Nanobody variants against a PIN domain-containing protein

The target is a PIN domain-containing protein from Burkholderiaceae: MKALPTISKPVVLPDASVWFSAYAFGWGYRAFSIPAEVLREQLGAADTTRSQLALAFELGRKRISLSIEKCSSADAGERIALRTLDV

The starting nanobody, numbered sequentially along its chain, is: QVQLVESGGGLVQAGGSLRLSCAASGFTLSNYPIAWFRRAPGKEREFVAFIVVSDGLSEYTDSVKGRFTISRDHAKNTVSLQMNSLRPEDTAVYYCAKAELRTWKVIYYWGQGTRVTVSA

This is the structural model for those sequences.
């Protein structure tokens, strides 16, 4: 693991999922989403309000980077849904 | 020793403004999300706002959005909460807190609080 992807600011959607993108040289630029239940169960979000989901995302940036760094699939430009943050 | 100290509370009439300050000693705020919570008499603490000090990302609870502004001052190692258009329901003790993710739970390290009273 040479460098973790740099993660964008989160965007909280009306369905309480959180969208973001990530970049690293050599790894590329990829789009992701995290369902609200993953933010609650694995990143400690207190509820599904925008502020609590964004706070959990910000505190969890390193875990998110580690989770997505292992992604080996080639994307066709579609947003990848993260059903878990297992590393 | 790590401490957070709030200041700027007081008595203000509805419609007025106050600016709260949160000063850190023993650590640098830039590595942590800093949050404001408040506790009205007889109630639990409720989230008000947070800022990520390093990049300025901020979020607010819906009841204060558009009226309160959280900001940072790197030189003074402080975070501030500008409270405008105050209402009697904003009456509470306001707490500054450092947020940290431990395993699967967000943990807060609290200051002592500063009292805000908004009279009708």
């Amino acid at each position: 693991m040479k460098a973790l992807p740099t993660i964008s600011k989160p965007v909280v959607l009306p369905d309480a999922s959180v969208w973001f993108s990530a970049y690293a040289f050599g790894w590329g630029y990829r789009a992701f989403s995290i369902p609200a239940e993953v933010l609650r169960e694995q990143l400690g979000a207190a509820d599904t309000t925008r502020s609590q989901l964004a706070l959990a995302f910000e505190l969890g940036r390193k875990r998110i980077s580690l989770s997505i760094e292992k992604c080996s699939s080639a994307d066709a430009g579609e947003r990848i849904a993260l059903r878990t943050l297992d590393v | 020793q790590v401490q957070l100290v709030e200041s700027g509370g007081g008595l203000v009439q509805a419609g007025g403004s106050l600016r709260l300050s949160c000063a850190a000693s023993g650590f640098t705020l830039s590595n942590y999300p800093i949050a404001w919570f408040r506790r009205a008499p007889g109630k639990e603490r409720e989230f008000v706002a947070f800022i990520v000090v390093s990049d300025g990302l901020s979020e607010y609870t819906d009841s204060v959005k558009g009226r309160f502004t959280i900001s940072r001052d790197h030189a003074k190692n402080t975070v501030s909460l500008q409270m405008n258009s105050l209402r009697p329901e904003d009456t509470a003790v306001y707490y500054c807190a450092k947020a940290e993710l431990r395993t699967w739970k967000v943990i807060y390290y609290w200051g002592q609080g500063t009292r805000v009273t908004v009279s009708a």

All structures and binding effects here are computed, not measured.

Q: With the starting nanobody as the reference, what does K105->R in CDR3 do?

A: Predicted binding is essentially unchanged, so K105 stays. The lysine has no lasting contact with the target, and arginine only grazes target G44. A swap of positive residues at the fringe of the interface probably has little to act on.

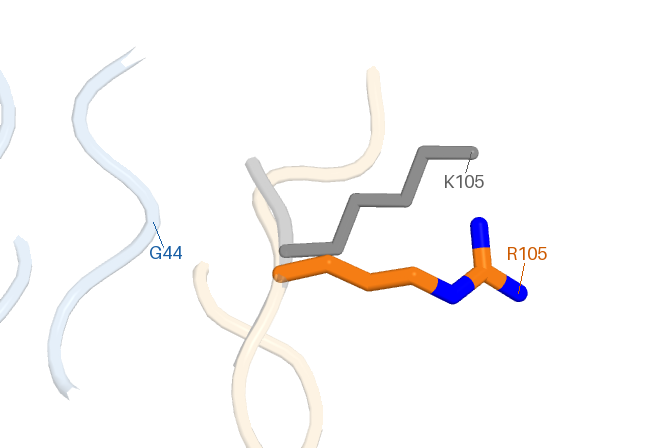
K105->R beside target G44, with the old side chain gray, the new one orange and the target blue. In every panel, a dashed line is a polar contact in that particular model; some don't hold up in repeat predictions, and the text doesn't count them.

Q: What about L57->H in CDR2?

A: This mutation is expected to enhance affinity, and the design becomes the reference. Like leucine, histidine rests against target P10 and E58, but it also hydrogen bonds to E58. Giving that acidic side chain a polar partner while keeping the packing is the likely benefit.

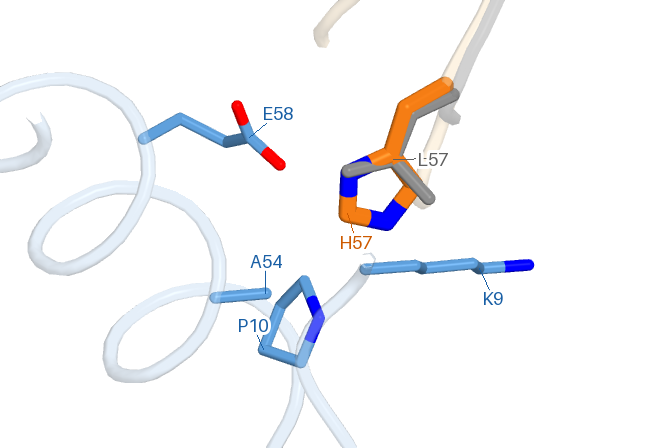
L57->H with target K9, P10, A54 and E58.

Q: With H57 in place, how does E59->Y + A99->M fare?

A: Predicted binding is much weaker, and neither mutation is kept. In CDR2, binder E59 lies against target R50, S51 and A54 and forms a salt bridge with R50, whereas tyrosine retains only A54. In CDR3, methionine adds target L55 to alanine's contact with target L59. Meanwhile binder P33 loses target L55, and binder H57 loses target P10. Lost contacts at binder position 59 or crowding at 99 could each be responsible.

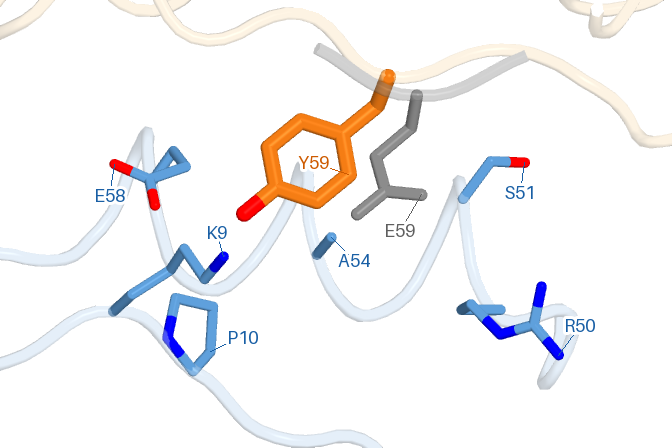
E59->Y with target K9, P10, R50, S51, A54 and E58.

Q: What happens with F50->E + V106->L?

A: The pair is expected to reduce affinity sharply, and the reference stands. There, F50 in CDR2 covers A54, L55 and E58 on a target helix, while V106 in CDR3 meets target G44 and L59. The new design cannot be placed reliably on the target, so its contacts are unknown. Glutamate would plausibly give up nonpolar packing and repel target E58, though the leucine may also contribute.

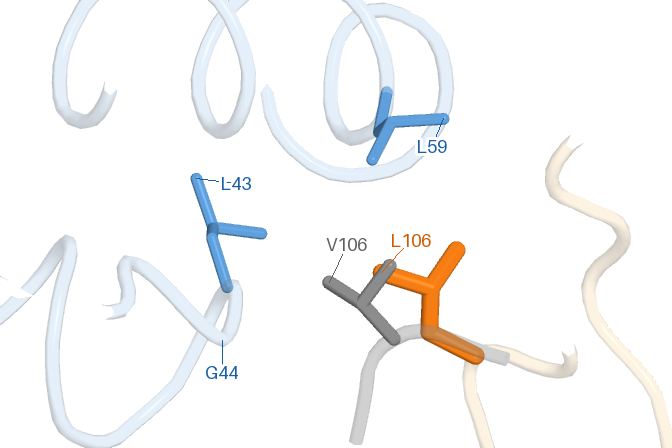
V106->L laid onto the reference pose, with target L43, G44 and L59.

Q: How does the design respond to P33->I in CDR1?

A: Predicted binding is stronger, and I33 joins H57 in the reference. Proline touches target L55 and L59; isoleucine keeps both and also reaches target E58. An open-chain aliphatic residue may settle against the leucines better than proline's constrained ring, so the added contact need not be the cause.

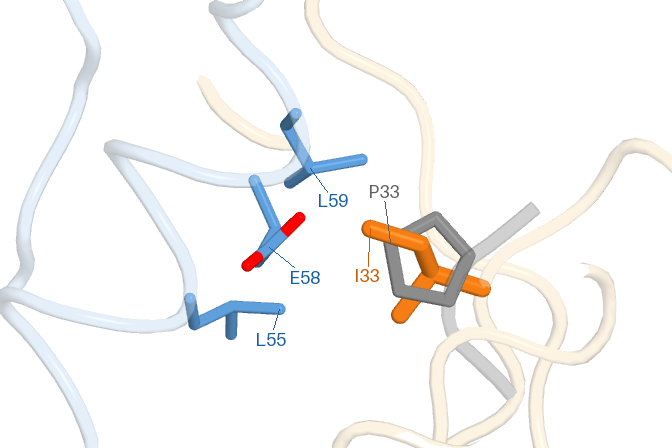
P33->I with target L55, E58 and L59.

Q: What does adding a hydroxyl through F50->Y do?

A: It is expected to reduce affinity greatly, so F50 remains. Tyrosine keeps phenylalanine's contacts with target A54, L55 and E58 and hydrogen bonds to the backbone of A54. Elsewhere, binder F47 gains target Q52, while binder H57 loses target P10. These contacts do not readily explain so large a loss. Perhaps making room for the hydroxyl shifts the nanobody along the helix.

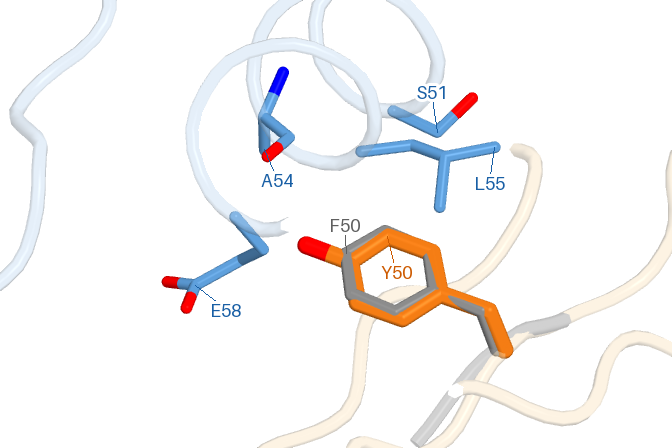
F50->Y with target S51, A54, L55 and E58.

Q: And L101->Y in CDR3?

A: Predicted affinity stays about level, and the reference keeps L101. Leucine sits against target L43, L59 and R63. Tyrosine holds these, reaches target Q42, and hydrogen bonds to R63 and the Q42 backbone. Binder W104 also comes to touch R63, but binder T103 loses its backbone hydrogen bond to that residue. The gains and losses may simply cancel.

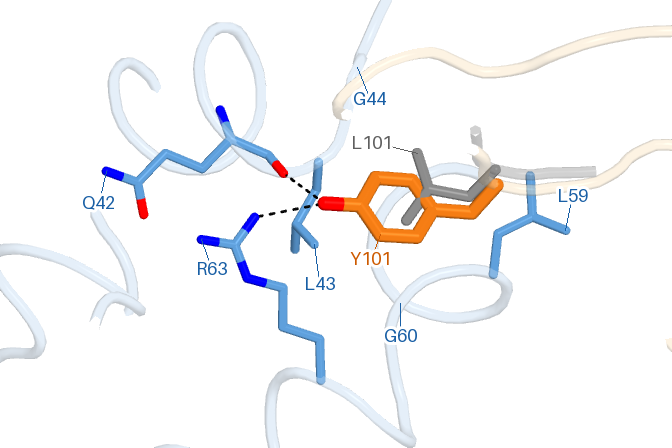
L101->Y with target Q42, L43, G44, L59, G60 and R63.

Q: What comes of I33->N + E100->Y?

A: Modelled binding is far weaker, and both mutations are dropped. In the reference, binder I33 meets target L55, E58 and L59, while E100 in CDR3 only brushes L59. No dependable binding geometry emerges for the new design. A polar amide is probably a poor match for the target's leucines, but its effect cannot be separated from the tyrosine's.

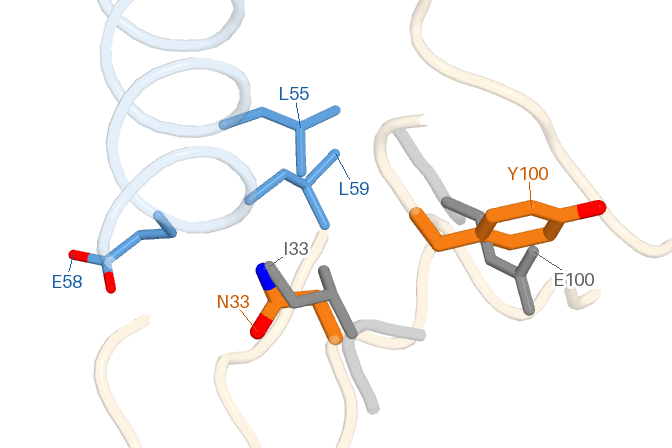
I33->N + E100->Y with target L55, E58 and L59.

Q: How does T103->G + W104->D in CDR3 compare with the reference?

A: Together they are expected to enhance affinity, and both are carried forward with I33 and H57. Glycine preserves threonine's backbone hydrogen bond to target R63, which needs no side chain. Aspartate touches target Q42 as tryptophan does, and its backbone now hydrogen bonds to that of target G44. Smaller residues may let the loop lie closer to the target, although neither mutation can take the credit alone.

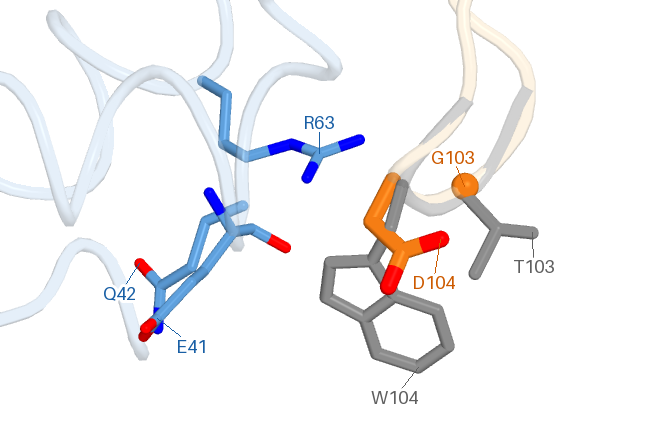
T103->G + W104->D with target E41, Q42 and R63.

Q: On this new reference, what is the effect of I33->R?

A: Predicted binding is much weaker, so isoleucine stays. Binder I33 fits against target L55, E58 and L59, while the arginine design has no trustworthy placement. Pairing with E58 might look attractive, but the flanking leucines probably make this a poor home for a long, charged side chain.

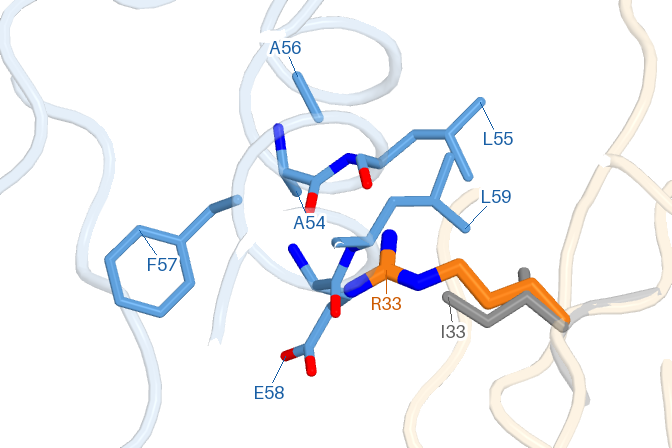
I33->R laid onto the reference pose, with target A54, L55, A56, F57, E58 and L59.

Q: What if the mutations are I33->V + F50->L?

A: A large drop in affinity is predicted, and the reference holds. Valine keeps target L59 but gives up L55 and E58, and leucine keeps target L55 but gives up A54 and E58. Around them, binder H57 trades target P10 for K9, binder E59 loses target S51, and binder Y108 picks up target L55. Both replacements are nonpolar, so the likely trouble is that together they cover too little of the helix.

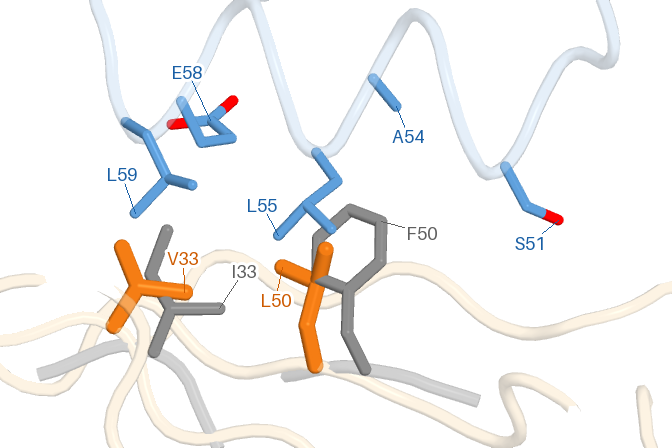
I33->V + F50->L with target S51, A54, L55, E58 and L59.

Q: Where does I33->L land?

A: Expected affinity is about the same, and I33 is retained. Leucine still meets target L55 and L59 but no longer E58, while binder V106 gains target L55. This suggests that nonpolar contact matters more at position 33 than reaching E58.

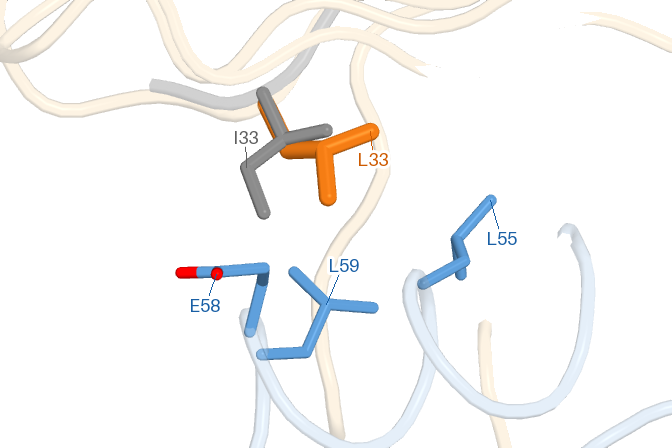
I33->L with target L55, E58 and L59.

Q: What follows from F50->Y + D104->G?

A: Predicted binding is weaker, and the pair is set aside. Tyrosine covers the same target residues as phenylalanine, this time hydrogen bonding to the backbone of L55. Glycine keeps the backbone bond with target G44 but loses aspartate's contact with Q42. Binder H57 loses both target P10 and its hydrogen bond to target E58. As with F50->Y alone, the hydroxyl may unsettle CDR2, but glycine's share is unknown.

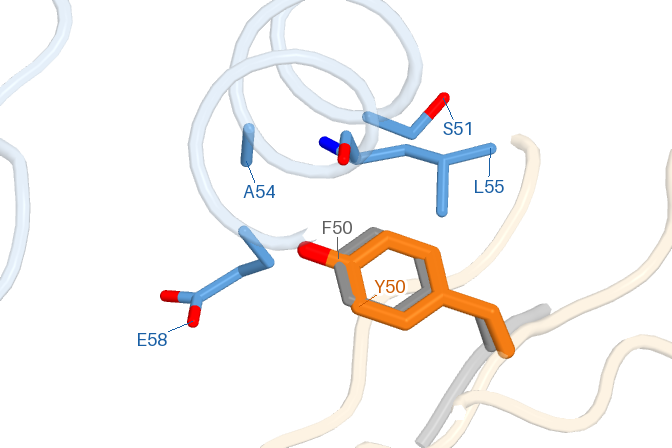
F50->Y with target S51, A54, L55 and E58.

Q: And serine at both positions, F50->S + D104->S?

A: This design is expected to reduce affinity severely and is not kept. Binder S104 preserves aspartate's contact with target Q42 and the backbone bond with G44. Binder S50, however, merely skims target L55, where phenylalanine spans A54, L55 and E58. Binder H57 again loses target P10 and the bond to E58. The contacts point toward the missing ring, without isolating it.

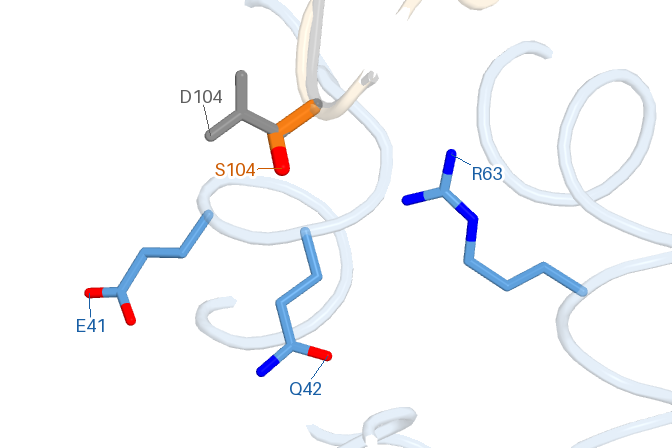
D104->S with target E41, Q42 and R63.

Q: How does I33->K + H57->V turn out?

A: Computed binding is far weaker, leaving the reference in place. The modelled complex is too uncertain to yield contacts. Lysine would put a charge where isoleucine meets target L55, E58 and L59, and valine's side chain cannot make histidine's hydrogen bond to target E58. Either could be costly.

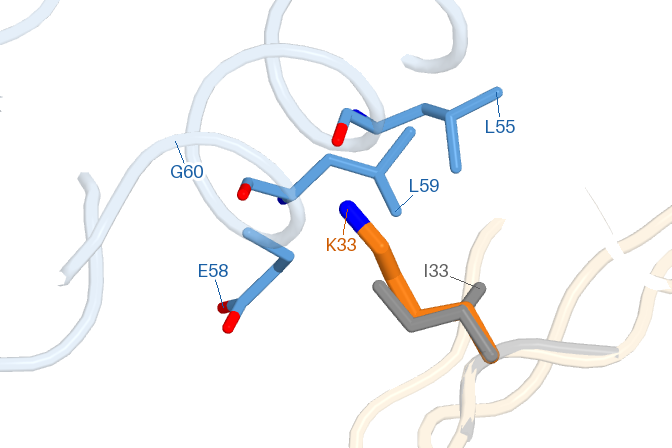
I33->K laid onto the reference pose, with target L55, E58, L59 and G60.

Q: What does I33->V do by itself?

A: Predicted binding is comparable, and the reference keeps I33. Valine touches only target L59, so isoleucine's contacts with L55 and E58 appear dispensable here. The large loss with I33->V + F50->L therefore probably comes from F50->L, alone or in combination.

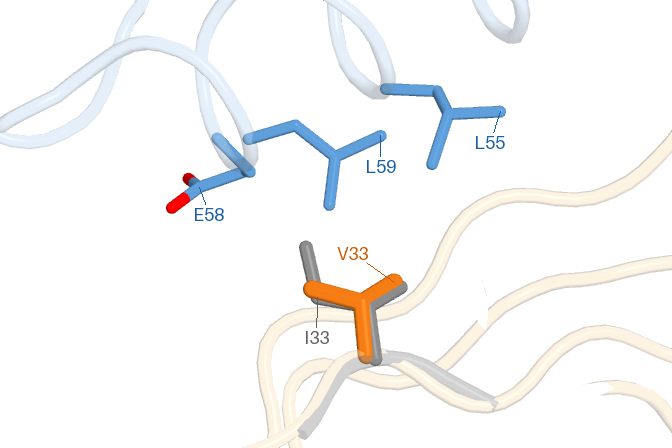
I33->V with target L55, E58 and L59.

The best design overall carries P33->I + L57->H + T103->G + W104->D. Its predicted binding is much stronger than the starting nanobody's, and its interface is modelled with confidence.

Its sequence is: QVQLVESGGGLVQAGGSLRLSCAASGFTLSNYIIAWFRRAPGKEREFVAFIVVSDGHSEYTDSVKGRFTISRDHAKNTVSLQMNSLRPEDTAVYYCAKAELRGDKVIYYWGQGTRVTVSA

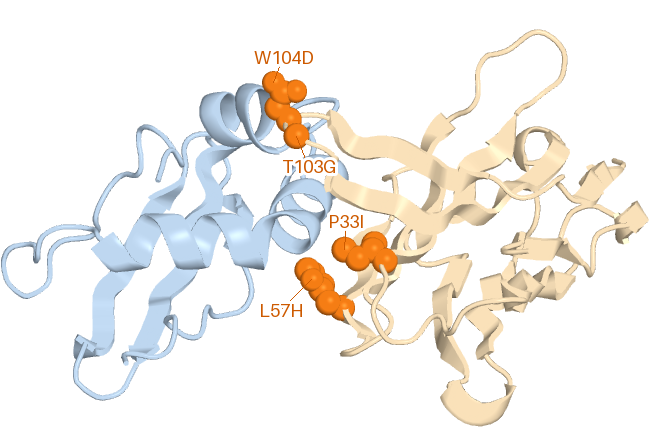
The whole final complex, with the target pale blue, the binder pale orange and the side chains that differ from the start as orange spheres.

The predictions favor a binder that covers the target's helical surface at A54, L55, E58 and L59 with closely fitting nonpolar side chains. Binder position 50 prefers phenylalanine: every design that replaces it fares worse, even with tyrosine as the only mutation. Position 33 suits isoleucine, leucine or valine about equally, while designs with a polar or charged residue there do poorly.

Around that core, the predictions favor histidine at binder position 57 as a partner for target E58. They also favor glycine and aspartate together at 103 and 104, with backbone hydrogen bonds to target R63 and G44. Binder E59 and A99 are best left alone, since enlarging both at once is costly, and tyrosine at 101 or arginine at 105 brings no clear benefit. Above all, the predictions argue against adding charge to the nonpolar core, shrinking its aromatic ring, or disturbing its fit for the sake of an extra hydrogen bond.